The target is a CBS domain-containing protein from Clostridia. Its binding site is a largely helical surface, where a hydrophobic patch is bordered by charged side chains and polar loops.

Target sequence: MDNKPNILHEDLAAALQQMGKVVDVTPEDLLRIFDLTLTEVQKRHQTFCHKEWVREIMKSPVITCTPQTTVEAAARILLEKNIHCLPVVEEGEKLVGIVTESDLLFQFSSEPAGSPVKHLFSRKRVQKPGERIGDIMVKHVTTLHPEDSIKKVIHLMLKHGYGRIPVVDQENILVGIVARKDILQFLR

Starting minibinder: RSKRERLMSLVKDALEIAERDGNEESIGFAERFIDSYIESFGGSDEEIRRARERLRRIREEYRRRQ

Backbone model:
Amino acid sequence: MDNKPNILHEDLAAALQQMGKVVDVTPEDLLRIFDLTLTEVQKRHQTFCHKEWVREIMKSPVITCTPQTTVEAAARILLEKNIHCLPVVEEGEKLVGIVTESDLLFQFSSEPAGSPVKHLFSRKRVQKPGERIGDIMVKHVTTLHPEDSIKKVIHLMLKHGYGRIPVVDQENILVGIVARKDILQFLR
Amino acid sequence: RSKRERLMSLVKDALEIAERDGNEESIGFAERFIDSYIESFGGSDEEIRRARERLRRIREEYRRRQ
Repeated sequence: MDNKPNILHEDLAAALQQMGKVVDVTPEDLLRIFDLTLTEVQKRHQTFCHKEWVREIMKSPVITCTPQTTVEAAARILLEKNIHCLPVVEEGEKLVGIVTESDLLFQFSSEPAGSPVKHLFSRKRVQKPGERIGDIMVKHVTTLHPEDSIKKVIHLMLKHGYGRIPVVDQENILVGIVARKDILQFLR
Repeated sequence: RSKRERLMSLVKDALEIAERDGNEESIGFAERFIDSYIESFGGSDEEIRRARERLRRIREEYRRRQ
């Protein structure tokens, strides 16, 4: 009952050798490491029939917040859990958004109220105190499904520059999250 | 509470966590929150001056352990 890919330590080592010295792993490096590792498996006359699903690398349960969570409470979750983004869910863990550390810190930045610099052709927006996550979250969240391939994860990370991607089921229920490090861990 | 006070409360929380955990990630959080404070409100008030000095001490202790 083994769903793990048939990847030997030598396959990963051979792939890393072809890449030369890599100090920090970019999404491009990760894609190349993944492709080269699978190529080494194929060279050993192995049909690569293991499923390299998102389910096999995703982490659960996921640390989340709700649209009603305050900016401060969300920031404290990030601080305590050493995470940089926070999926936003409603009842039943239905995914409705995502916020990042930068999104939260932006809420405390300010232009002085009542100090307009240009009056003739623009309006300054007044920042609202006490904002809730529902007011600031990104609503169009790029997601994965548990049956998606790990290669799809790498491509999405490359396309969007994401370090983490939420995983949802067919009913948009949050079931996991994948980070770049989880992909490297899978190949070990 | 004002934005300044709210962010200062988070800065203090981040520093407490950085002192507790003493690793690059928690120190990085404290640094980014302090930088955000200074960018928005300046670095001249006494609370932020103390926060910066506290972070400096935490960072020195971390480096000593390396």

Every structure and binding outcome here is a prediction, with no experimental measurement behind it.

The binder's first helix lays K3, R6, L7 and L10 against target F108, and A14 and I17 against target L79. Its second helix places F29 and F33 near target L79 and E101. The binder has 66 residues, so any higher number belongs to the target. Each design is made from, and compared with, the best so far, called the parent.

The first design combines L7->F, A14->V and F41->Y, and its predicted affinity is much lower. In the parent, L7 rests on target F108, F41 grazes the same ring, and A14 meets target L79. Each edit adds bulk, so crowding is plausible, but the model cannot place the variant reliably. The edits are dropped.

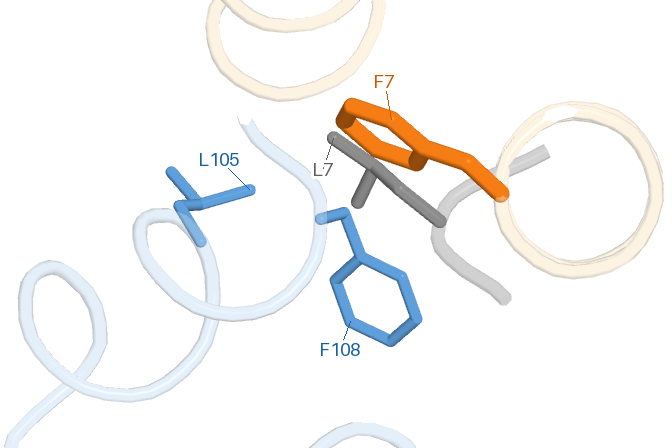
L7->F beside target L105 and F108, with the old side chain gray, the new one orange and target residues blue. The close-ups each come from a single predicted structure, whose polar contacts are dashed; the text counts only contacts that most of the models share.

K3->R with L10->E is predicted to be severely damaging. Arginine preserves the charge of K3, whereas glutamate puts an acid where L10 nestles among target A75, R76 and F108. Burying a charge is costly, making this the likelier culprit, though neither edit is tested alone.

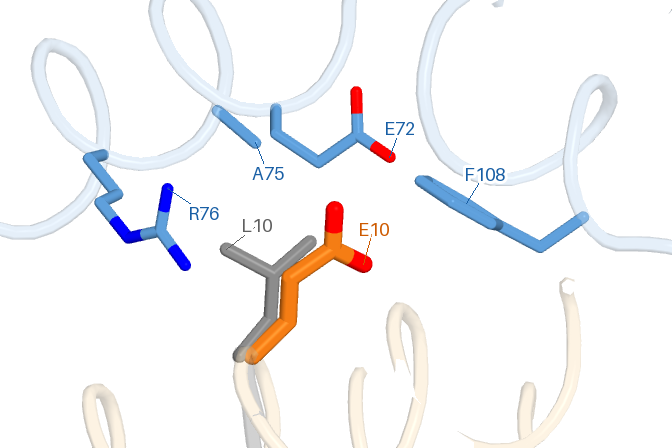
L10->E overlaid on the parent's pose, among target E72, A75, R76 and F108.

With A14->I and R32->H, the design ranks far lower. Histidine is shorter than arginine and mostly neutral, so it probably cannot maintain R32's salt bridge to target E101. Isoleucine may also be too large for the space beside target L79.

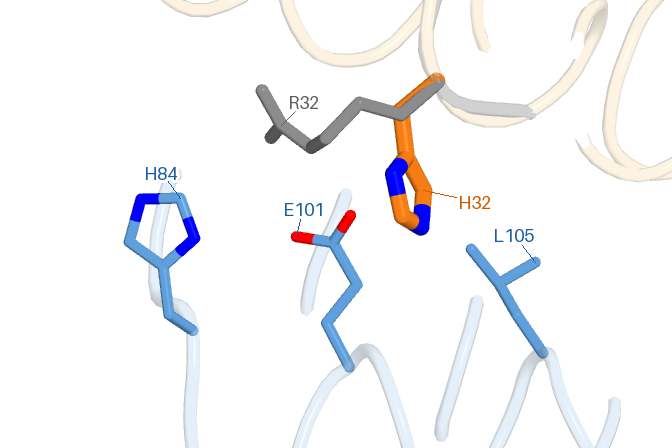
R32->H on the parent's pose, with target H84, E101 and L105.

R1->Q and F29->I are expected to hurt considerably. R1, in a loop, has no lasting contact, while F29 spreads across target L78, L79, N82, H84 and E101. Isoleucine branches next to the backbone, which may suit both this surface and the binder's helix poorly.

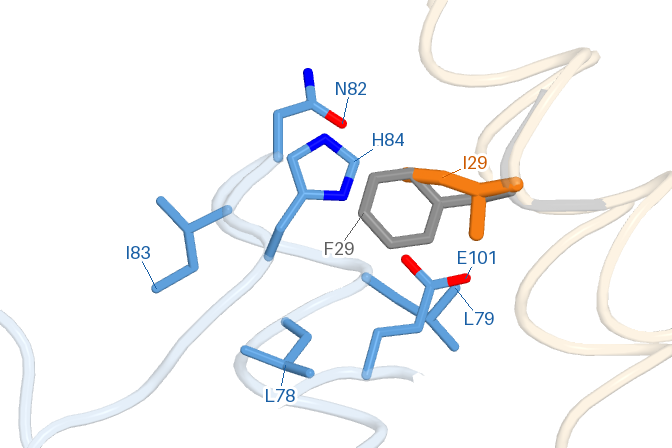
F29->I on the parent's pose, facing target L78, L79, N82 and H84.

A design carrying R6->W, L10->F and F29->S is much less likely to bind, by the model. Tryptophan cannot reproduce R6's salt bridge to target E72, and serine offers little of F29's hydrophobic surface. A rigid ring at position 10 may also fit badly between target A75 and F108.

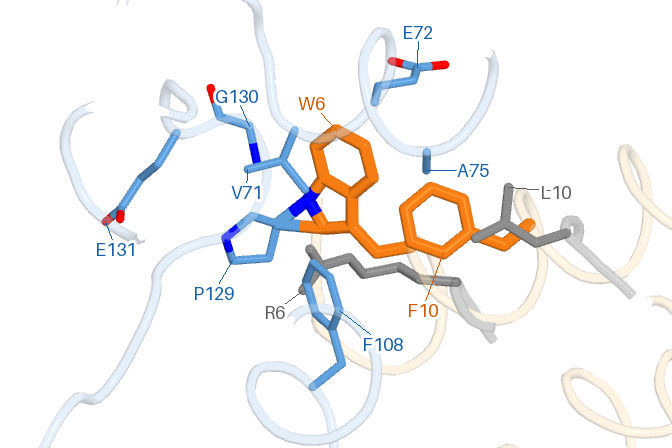
L10->F and R6->W near target E72, A75 and F108.

Predicted affinity is also far lower with A14->W, I17->W and F29->N. All three original residues touch target L79. Two bulky indoles could overfill one side of that leucine while polar asparagine leaves the other poorly covered.

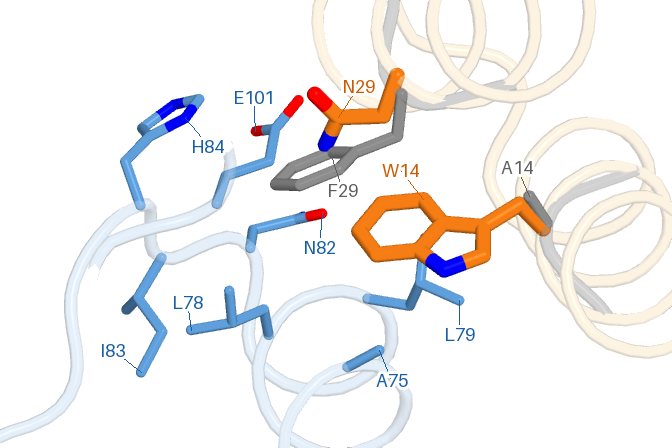
F29->N and A14->W superimposed on the parent's pose, around target L78, L79 and N82.

K3->N, R6->K and F33->L together rank far below the parent. N3 stays against target F108 and adds a hydrogen bond to the Q107 backbone. K6 touches target E72, but the salt bridge passes to binder R1. L33 retains target L105 while losing L79 and E101.

Elsewhere, S40 and F41 gain contact with target S109 and S110 respectively, but R20 loses its salt bridge to target E80, and F29 leaves target N82 and H84. Gains at the edge apparently cannot repay thinner packing in the middle, and the starting design remains the parent.

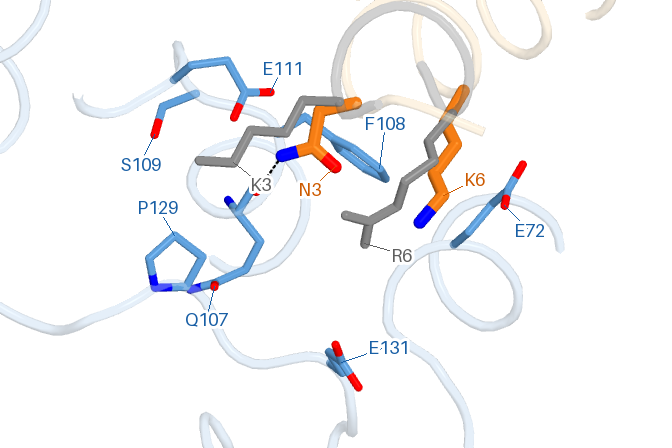
K3->N and R6->K with target E72, Q107 and F108.

The combination R6->F, S9->M and L10->R is predicted to be highly damaging. It removes the groups that form a salt bridge with target E72 and a hydrogen bond with target R76. It also brings a positive charge into L10's hydrophobic seat, where R76 may repel it.

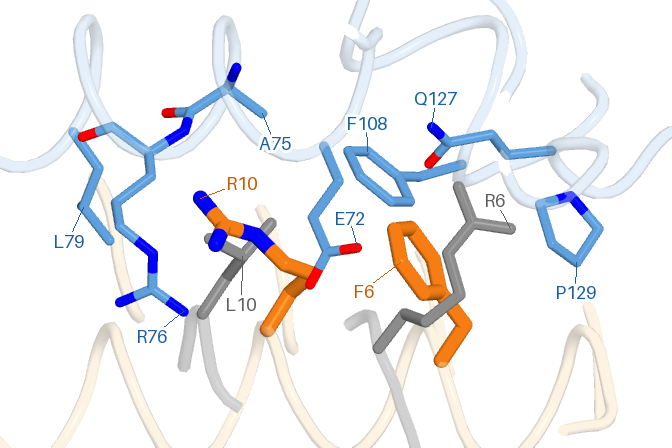
L10->R and R6->F beside target E72, R76 and F108.

R6->Y paired with D13->S makes binding much less likely, by the model. The parent's R6 and D13 pair with opposite charges on target E72 and R76. Neither replacement is charged, so both salt bridges are presumably lost without adequate compensation.

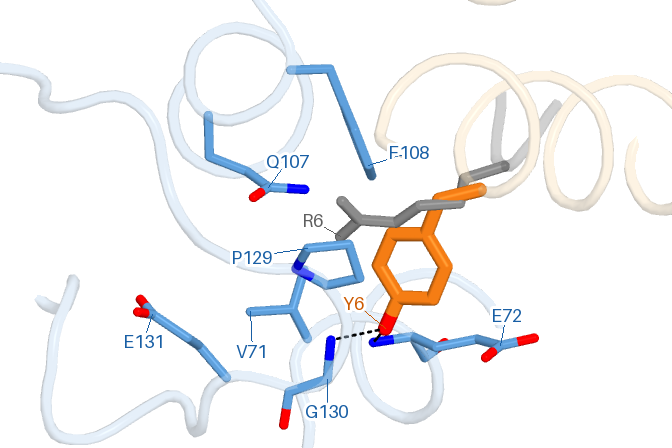
R6->Y near target E72, F108 and E131.

S9->A, E25->D and S40->D are expected to hurt badly. Alanine lacks the hydroxyl that bonds to target R76, and aspartate shortens position 25's reach toward target N82. S40 only brushes target F108, S109 and S110, which offer no positive charge to balance an acid.

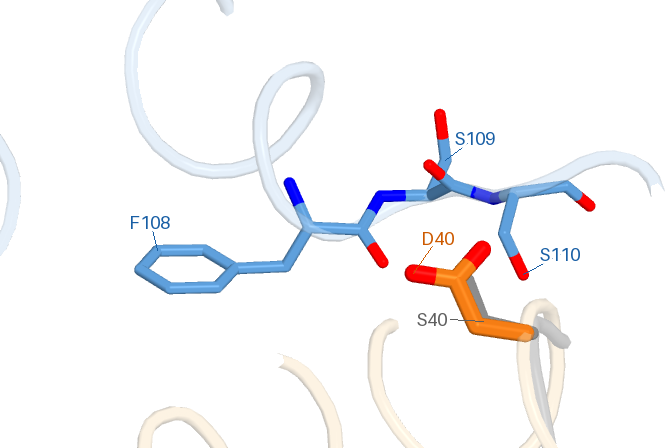
S40->D on the parent's pose, next to target F108, S109 and S110.

Introducing D13->Y, A14->K and I17->F gives much lower predicted affinity. The salt bridge from D13 to target R76 is forfeited, and lysine brings length and charge beside target L79. Phenylalanine may also fit less neatly than I17 over target L79 and E80.

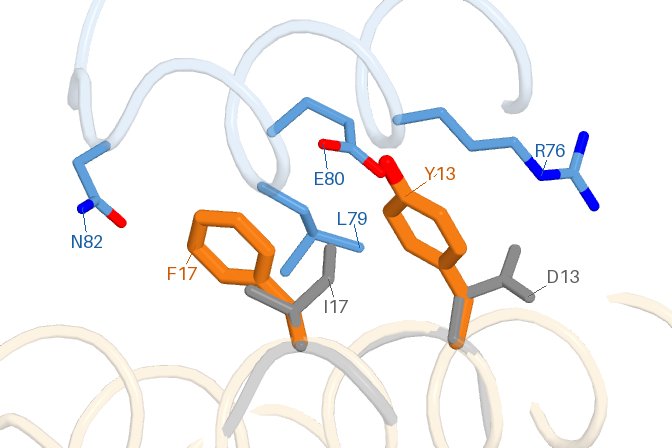
D13->Y and I17->F overlaid on the parent's pose, by target R76, L79 and E80.

D13->L with F33->W is predicted to be advantageous. L13 trades the salt bridge for packing against target R76 and L79, a reminder that arginine has a nonpolar stem as well as a charged tip. W33 keeps the old contacts with target L79, E101 and L105, extends to A75 and F108, and hydrogen-bonds to E101.

The indole seems well matched here, offering a broad face to the hydrophobic patch and an NH to the acid at its border. The two edits' contributions cannot be separated, and both carry forward in the new parent.

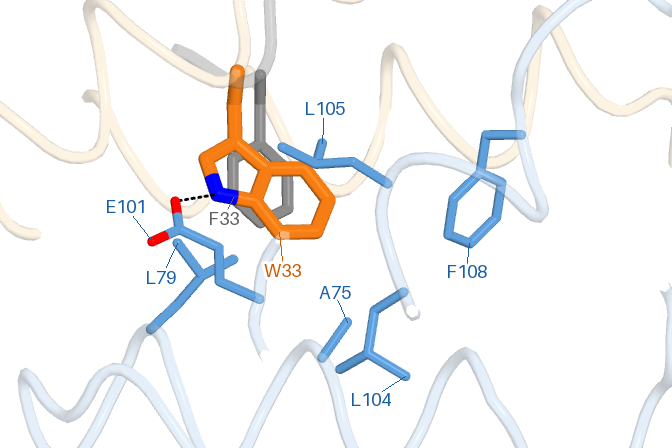
F33->W among target A75, L79, E101, L105 and F108.

Against this parent, L10->F, E25->R and S40->L rank far lower. L10 now touches target E72, A75, R76, L79 and F108, a setting that may leave no room for a ring. The other edits reverse a charge beside target N82 and put a hydrophobic group by the target's serine loop. None is kept.

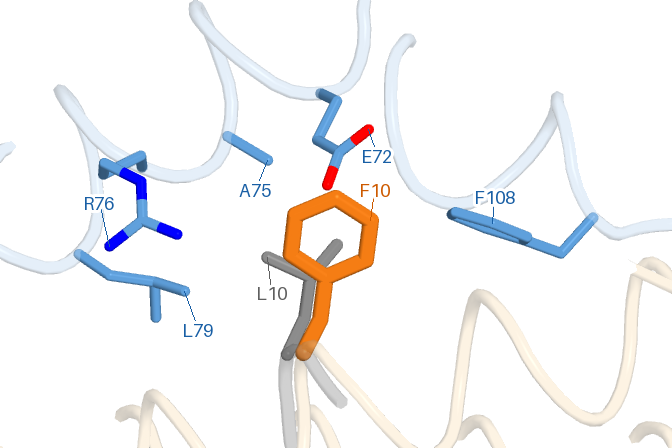
L10->F surrounded by target E72, A75, R76, L79 and F108.

F29->L, S36->H and S40->N are expected to help. L29 holds target L79 and N82 and picks up L78, giving up I83, H84 and E101. H36 still leans on target L105, but adds hydrogen bonds to its backbone and to target S109. Where S40 merely skimmed the loop, N40 settles against target S109 and S110, hydrogen-bonding to the latter through both side chain and backbone.

Longer polar side chains plausibly secure the loop while leucine preserves enough hydrophobic cover, although no edit can take sole credit. This design becomes the parent.

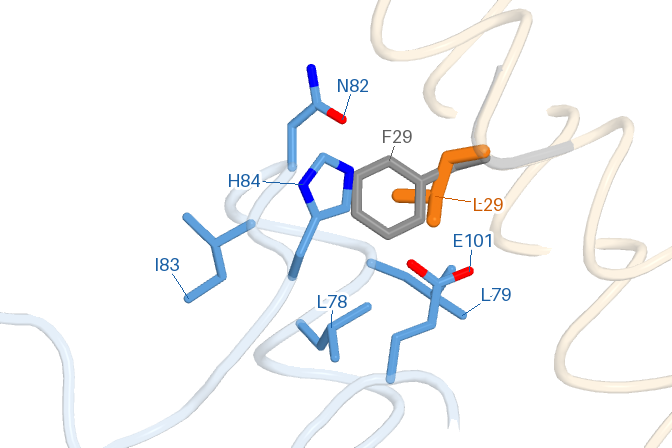
F29->L with target L78, L79, N82, I83, H84 and E101.

Adding L10->A, A14->L and R20->Y is predicted to be strongly damaging. Alanine likely leaves a cavity where L10 meets target A75, R76, L79 and F108. In this parent, A14 and R20 make only glancing contact with target L79 and E80 respectively, which says little about their part in the result. The edits are discarded.

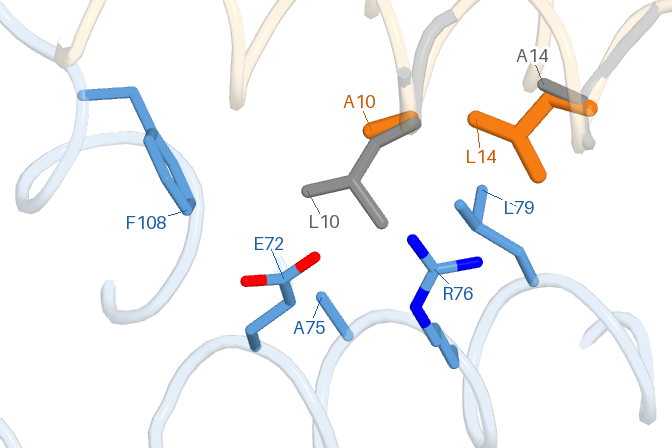
L10->A and A14->L on the parent's pose, near target A75, R76, L79 and F108.

The best design overall carries D13->L, F29->L, F33->W, S36->H and S40->N. It ranks higher than the start, and its interface is modelled with confidence.

Final sequence: RSKRERLMSLVKLALEIAERDGNEESIGLAERWIDHYIENFGGSDEEIRRARERLRRIREEYRRRQ

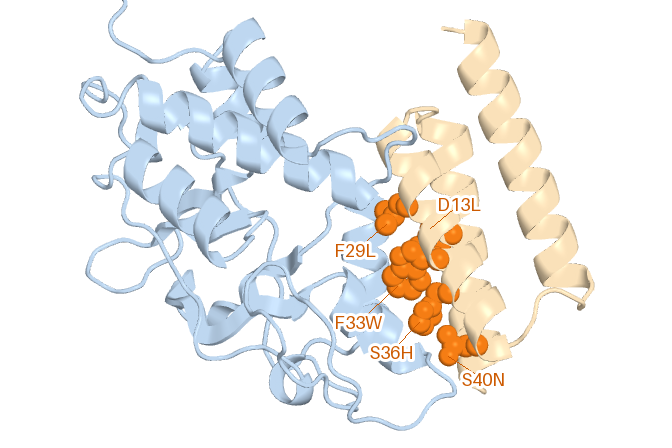
The final complex, with the target pale blue, the binder pale orange and the changed side chains as orange spheres.

For this target, the predictions favor a closely fitted hydrophobic center over target A75, L79, L105 and F108. The binder supplies it with leucines at 7, 10, 13 and 29, isoleucine at 17 and tryptophan at 33. Around that center they favor polar partners: S9 for target R76, R32 for target H84 and E101, and H36 and N40 for the target's S109 and S110 loop.

They disfavor designs that replace L10, enlarge A14, shrink position 33, put a small polar residue at 29, or surrender polar contacts without gaining packing. Since every edit is tested alongside others, these preferences are inferred from combinations.